# Fitting a nanobody to ribosome-binding factor A

A phenylalanine on a strand of ribosome-binding factor A, from the Parcubacteria group, offers this nanobody both an aromatic ring to lean on and a backbone to pair with. Helices and a loop complete the site. All structures here are modeled, so read every effect on binding as a prediction, not a measurement.

Target sequence: MSHNAERLASFLGREVTEFLLRHAVMPEGAFFSVSRVLLDNALDKAQVFILIFPDKLAHESFTEIKHSEREVRKYIASRLKRHKIPHIKFVLDTTQTKQVRLEKLLENIENN

Starting nanobody: EVQLVESGGGVVQPGGSLRLSCAASGFTSSSLSMYWYRQAAGIERELIARIASRGGAFYVDSVKGRFTISRDNSENTMYLQMNSLRAEDTGLYYCAKMVEVLPGLYSMIWGQGTLVTVSS

Co-folded model of the target and the binder:
């Protein structure tokens, strides 16, 4: 909502994506995206939503990503010039419309 | 389409050395991480080393000091130098690479593996 909160959420989304690209381990056939970052009013806690496809691989993949929450916060702390660094919580994004959308996009790539 | 092809596996005695190669063909970004995994019989694949595009390397404890990962971005090739090999290093060694399939959507692709056997 606030300009400051939107800027921080955008920064966190980019930095968490960079962290996961360097450190995440994914089973064969899994896809992931950082789909949303939601900050509380005090900017003390950030929920980082991870979309994982296909659904059958999502729980296993998310469990591995979840183990890195503390390390991602340390990474963010090294890159963010603030006295208070939000605590990072990964949340599995189970939004069905997003998963259907990804399925259609991936089908188009395979068919072309 | 991106393909990964491993080579360099073989049979070696304990204490010996092998160098594995992983060549990536097709269009792919050199800015994303590459990985070595191994799989012993009856066990799930385990990560053993990871290298970022700028050469930063990570190793699991069981191989640290014995294995060295490197990459040549101009040839889109990654290497694993394995020294002081032990019987427990026997297994199928896979390379993997992170790829961006669509903007903001990422996946790992895998090679077929190269077999390393450490036995007397």
């Amino acid at each position: 909502m606030s300009h400051n909160a939107e800027r921080l959420a955008s920064f966190l989304g980019r930095e968490v994506t960079e962290f996961l690209l360097r450190h995440a381990v994914m089973p064969e056939g899994a896809f992931f995206s950082v789909s949303r970052v939601l900050l509380d009013n005090a900017l003390d806690k950030a929920q980082v939503f991870i979309l994982i496809f296909p659904d059958k691989l999502a729980h296993e993949s998310f469990t591995e990503i979840k183990h890195s929450e503390r390390e991602v916060r340390k990474y963010i702390a090294s890159r963010l010039k603030r006295h208070k660094i939000p605590h990072i919580k990964f949340v599995l994004d189970t939004t069905q419309t997003k998963q259907v959308r990804l399925e259609k996009l991936l089908e188009n790539i395979e068919n072309n | 389409e991106v393909q990964l092809v491993e080579s360099g596996g073989g049979v070696v005695q304990p204490g010996g050395s092998l160098r594995l190669s992983c060549a990536a063909s097709g269009f792919t970004s050199s800015s994303l991480s590459m990985y070595w995994y191994r799989q012993a019989a009856g066990i799930e694949r385990e990560l053993i080393a990871r290298i970022a595009s700028r050469g930063g390397a990570f190793y699991v404890d069981s191989v640290k000091g014995r294995f060295t990962i490197s990459r040549d971005n101009s040839e889109n090739t990654m290497y694993l130098q394995m020294n002081s090999l032990r019987a427990e290093d026997t297994g199928l060694y896979y390379c993997a690479k992170m790829v961006e399939v669509l903007p903001g959507l990422y996946s790992m692709i895998w090679g077929q593996g190269t077999l390393v056997t450490v036995s007397s």

That phenylalanine is target F32. Target residues are labeled as such; all others belong to the binder. Each candidate is built on the incumbent, the best design so far.

## 1. L102F and M108F

In CDR3, L102 rests against target L105 and I109, while M108 grazes target A24, M26 and A30. Together, these substitutions impair predicted binding. No reliable pose emerges; the rings may be too bulky, but neither can be blamed individually.

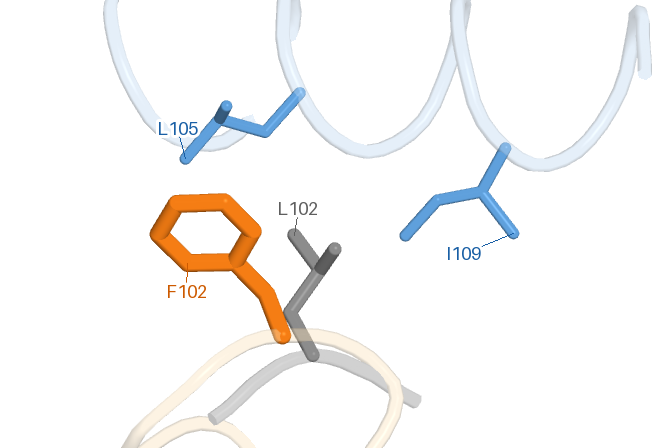
L102F beside target L105 and I109, with the old side chain gray, the new one orange and target residues blue. Only one of the repeated predictions is pictured each time, with dashes for its possible hydrogen bonds; the text counts only contacts that most of the models share.

## 2. Y106L

Y106, in CDR3, contacts target T17, L21 and F32 and pairs with the last through a backbone hydrogen bond. Y106L gives a predicted affinity loss. The complex cannot be placed with confidence, though leucine plausibly covers this patch less well than a broad ring.

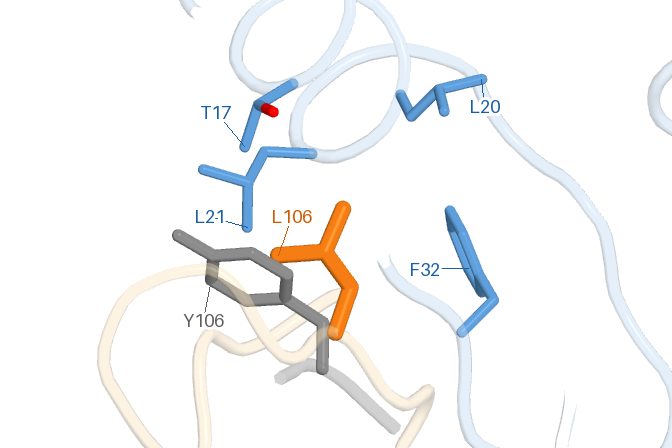
Y106L with target T17, L20, L21 and F32.

## 3. L105P

CDR3 residue L105 nestles among target F31, F32, L102 and L106. The binder bearing L105P is predicted to underperform the incumbent. Its pose is uncertain; proline offers less hydrophobic reach and may distort the loop.

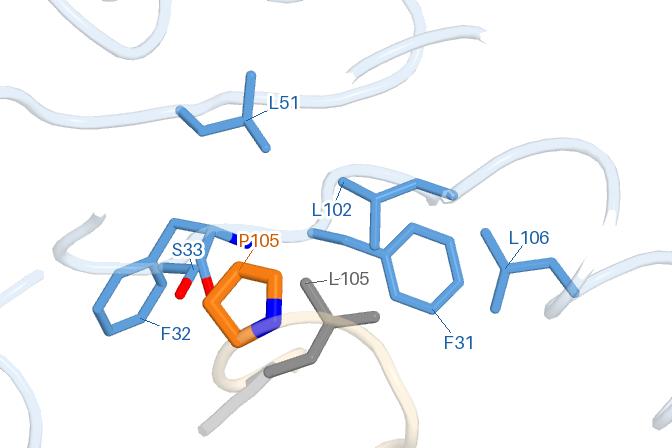
L105P, overlaid on the earlier design's pose, with target F31, F32, L102 and L106.

## 4. S33A and M108Q

S33 in CDR1 only brushes target R22, and M108 sits loosely by target A24, M26 and A30. Introducing both substitutions improves predicted binding, and both carry forward.

A33 lies against target R22 and forms a backbone hydrogen bond with target L21. Q108 hydrogen-bonds to the backbone of target M26, which suggests that an amide suits this loop better than methionine. Either substitution could account for the gain.

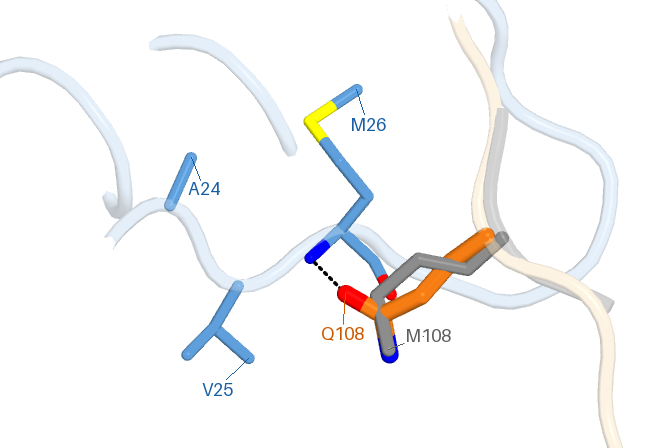
M108Q with target A24, V25 and M26.

## 5. S29D

S29, in CDR1, has no lasting contact with the target. S29D yields a large predicted affinity gain and joins the incumbent.

D29 makes no steady contact either. Elsewhere, S31 gains a hydrogen bond to target R22, and framework Y37 leaves target V25. Aspartate might reshape CDR1 or attract the arginine from a distance, but direct contacts do not explain the gain.

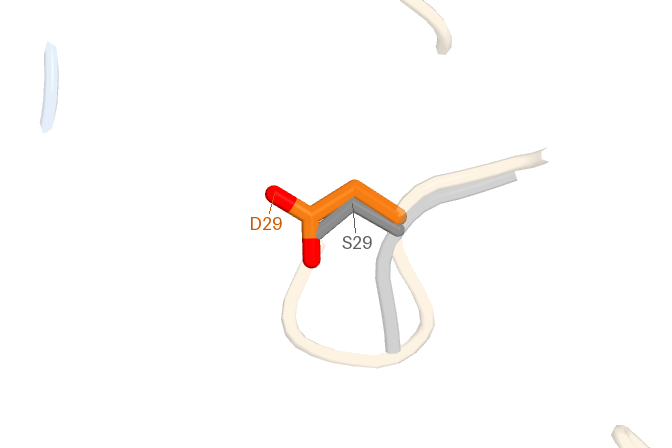
S29D, with no target residue near enough to draw.

## 6. A33V and L105K

A33 meets target L21 and R22, while L105 now touches target F31, F32 and F53. The binder bearing both substitutions falls far below the incumbent in predicted binding. No dependable pose results. Lysine's charge could be costly among phenylalanines, and valine could crowd the backbone pairing; these effects cannot be separated.

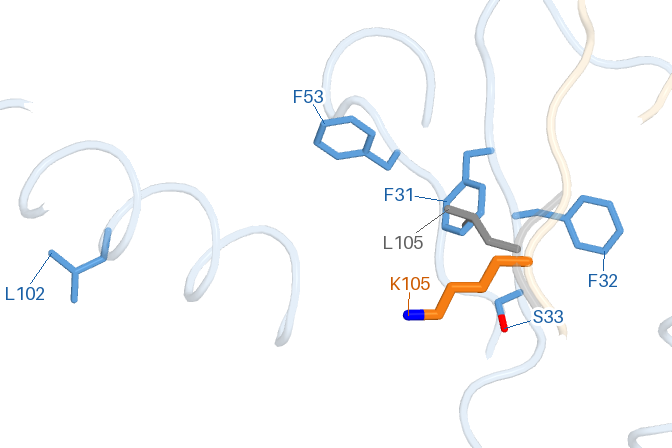
L105K with target F31, F32, F53 and L102.

## 7. M98D

M98, in CDR3, lies against target L21, A24 and F32. In this binder, M98D severely impairs predicted binding.

Of those partners, D98 keeps only target L21, and CDR1 loses the hydrogen bonds from S31 and A33. A short carboxylate probably underfills this nonpolar patch and pays a penalty for shedding water.

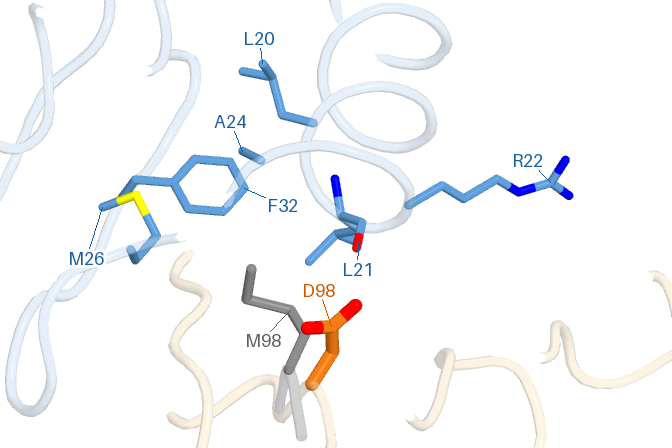
M98D with target L21, A24, M26 and F32.

## 8. A33W

A33 pairs with the backbone of target L21 and touches target R22. A33W brings a large predicted affinity loss.

Tryptophan contacts both residues and hydrogen-bonds to target E18, but the backbone pairing disappears, as does the bond from S31 to target R22. Its bulk likely props CDR1 away, costing more than the new contacts return.

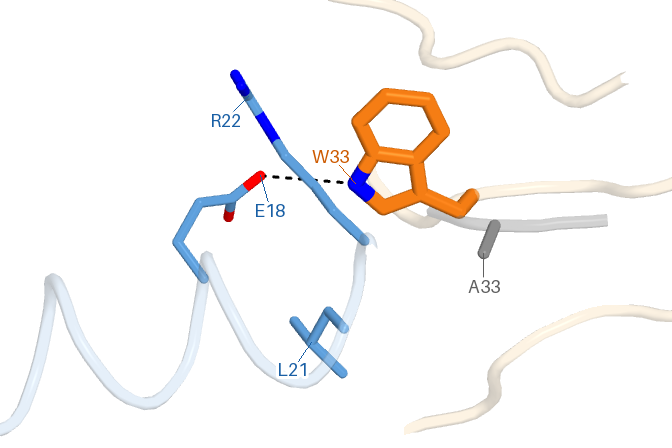
A33W with target E18, L21 and R22.

## 9. L32Y

L32, in CDR1, leans on target L21. The binder bearing L32Y is predicted to outperform the incumbent and replaces it. Y32 has the same partner, so the contacts leave the gain unexplained; perhaps a ring covers that leucine better.

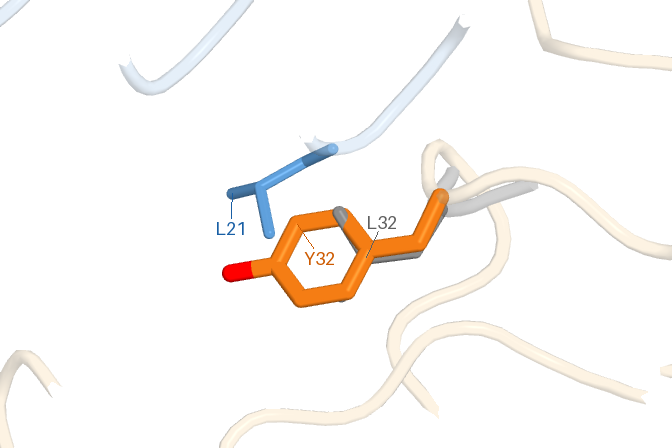
L32Y with target L21.

## 10. A33D and R50Y

A33 still engages target L21 and R22, while CDR2 residue R50 touches target H23 and hydrogen-bonds to its backbone. Together, these substitutions sharply weaken predicted binding.

D33 forms a salt bridge with target R22 and Y50 stays against target H23, but both original hydrogen bonds vanish. Framework R45 also loses its salt bridge with target E28. The new charge pair apparently cannot compensate, though each substitution's share is unknown.

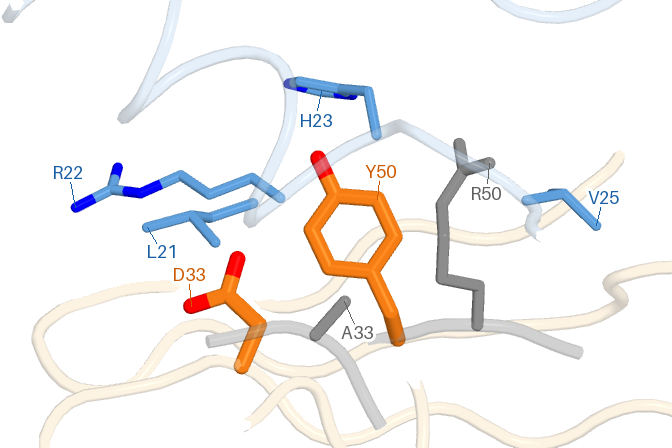
R50Y and A33D with target L21, R22, H23 and V25.

## 11. Y106N

Y106 spans target T17, L21 and F32. For Y106N, the prediction is a large affinity loss.

Asparagine preserves the backbone bond but no longer reaches target T17, and neighboring binder L105 loses target F32 and F53. The ring may therefore both cover the target and brace CDR3.

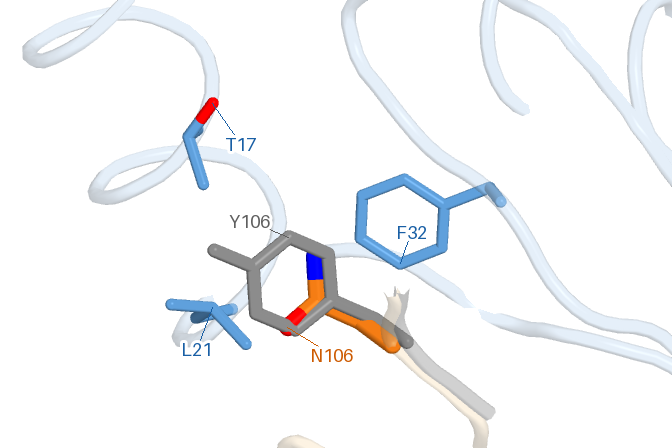
Y106N with target T17, L21 and F32.

## 12. V101L and Y106I

V101, in CDR3, touches target F31 and L106; Y106 covers target T17, L21 and F32. The binder bearing this pair is expected to underperform the incumbent.

L101 trades target L106 for target I109. I106 keeps tyrosine's partners and adds target L20 and M26, while M98 loses target F32. Wider contact may mean a poorer fit here, although neither substitution is isolated.

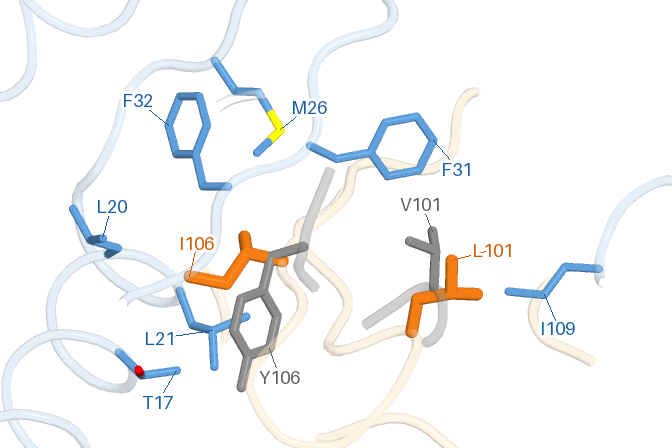
Y106I and V101L with target T17, L20, L21, M26, F31, F32 and I109.

## 13. Y32F and R50Y

Y32 rests on target L21, and R50 bonds to the backbone of target H23. Introduced together, the substitutions greatly impair predicted binding.

F32 in the binder has no stable partner, Y50 shifts to target R22, and A33 loses its backbone bond. Both candidates containing R50Y fare badly, which casts suspicion on it, but it is never tested alone.

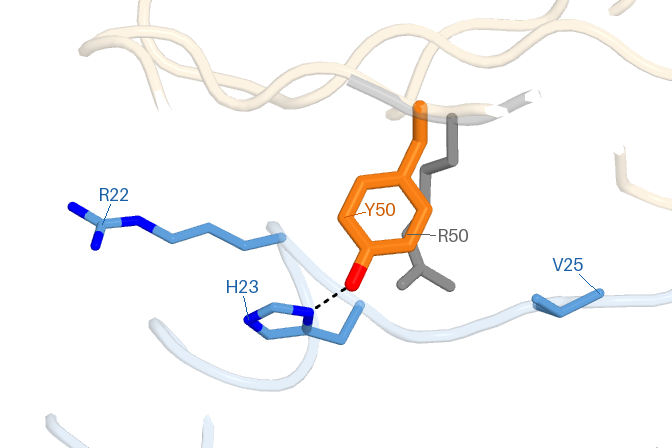
R50Y with target R22, H23 and V25.

## 14. S53D

S53, in CDR2, skims target R22. S53D leaves predicted affinity about level and is not kept. Aspartate forms a salt bridge with that arginine, a benefit possibly canceled by the cost of desolvating both charges.

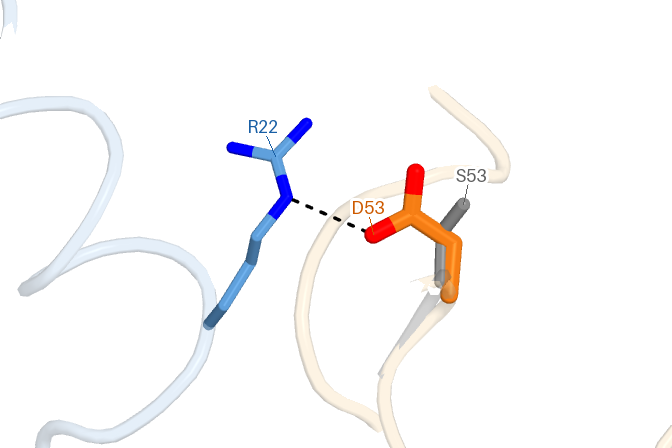
S53D with target R22.

## 15. L102I

Binder L102 lies along a helix at target L105, L106 and I109. The binder bearing L102I is predicted to perform like the incumbent, which stays. Isoleucine loses target L106 but retains the others, apparently enough hydrophobic coverage.

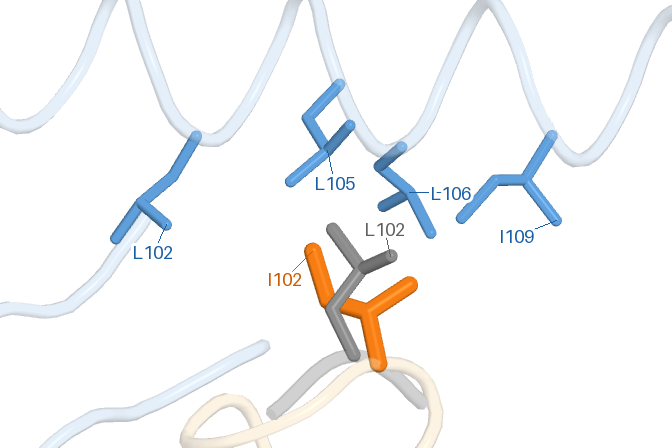
L102I with target L102, L105, L106 and I109.

## 16. L105I

Binder L105 contacts target F31, F32, F53 and L102. L105I has essentially no effect on predicted binding, so leucine remains. Isoleucine keeps only target F31 and L102, suggesting that a similarly sized hydrophobe suffices.

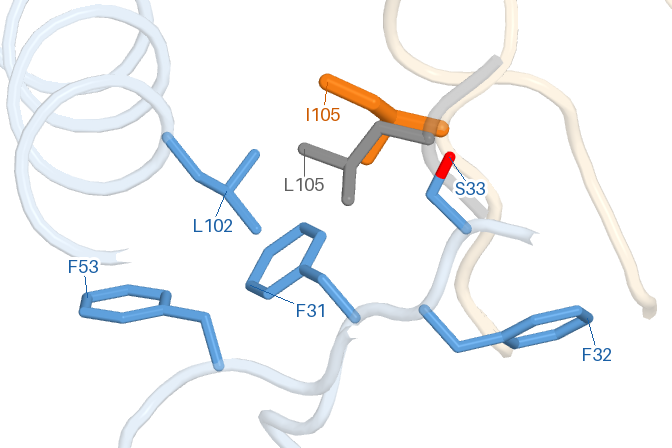
L105I with target F31, F32, F53 and L102.

## 17. M98E

M98 sits against target L21, A24 and F32. M98E produces a large predicted affinity loss. There is no trustworthy pose to inspect, but since the longer acid also fails, charge is a likelier problem than reach alone.

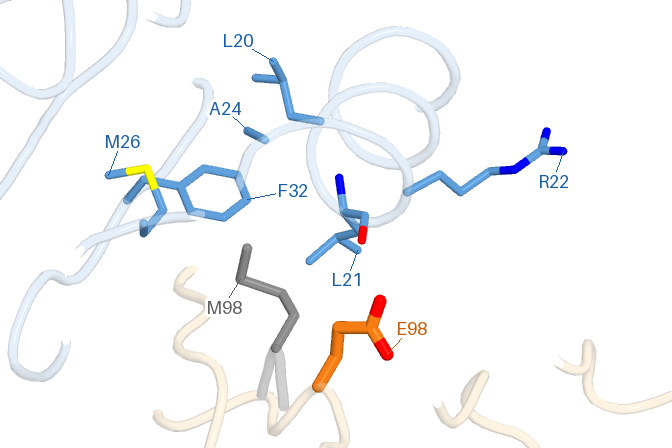
M98E with target L21, A24, M26 and F32.

## What this target wants

The best design carries S29D, L32Y, S33A and M108Q. Its modeled interface is confident, and its predicted binding is far better than the starting nanobody's.

Final sequence: EVQLVESGGGVVQPGGSLRLSCAASGFTDSSYAMYWYRQAAGIERELIARIASRGGAFYVDSVKGRFTISRDNSENTMYLQMNSLRAEDTGLYYCAKMVEVLPGLYSQIWGQGTLVTVSS

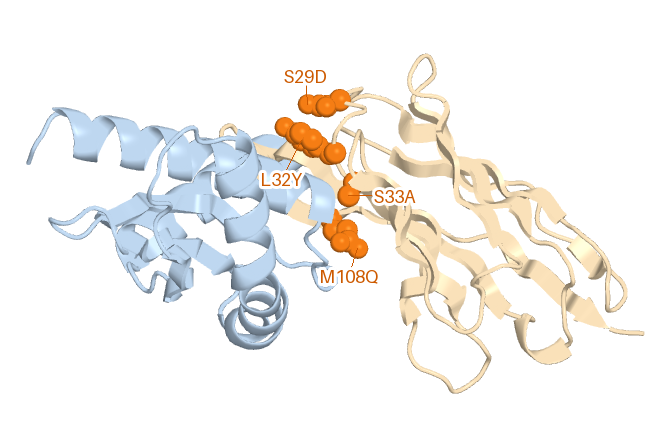
The final complex, with the target pale blue, the binder pale orange and side chains that differ from the start as orange spheres.

The predictions favor a hydrophobic CDR3 spread over target L21, F31, F32 and the helix spanning target L102 to I109. In the binder, that means methionine at 98, valine at 101, leucine or isoleucine at 102 and 105, and tyrosine at 106.

Alongside that patch, they favor hydrogen bonds to the target backbone from L21 to M26, supplied by a small A33, Y35, R50 and Q108, although several of these are judged only in combination and Y35 is never varied. Tyrosine at 32 and aspartate at 29 each improve predicted binding as single substitutions, the latter without steady target contact.

The predictions argue against acids at 98, tryptophan at 33, proline and probably lysine at 105, and giving up the ring at 106. New salt bridges to target R22 accompany no predicted gain, so preserving close packing and backbone pairing looks like the better bet.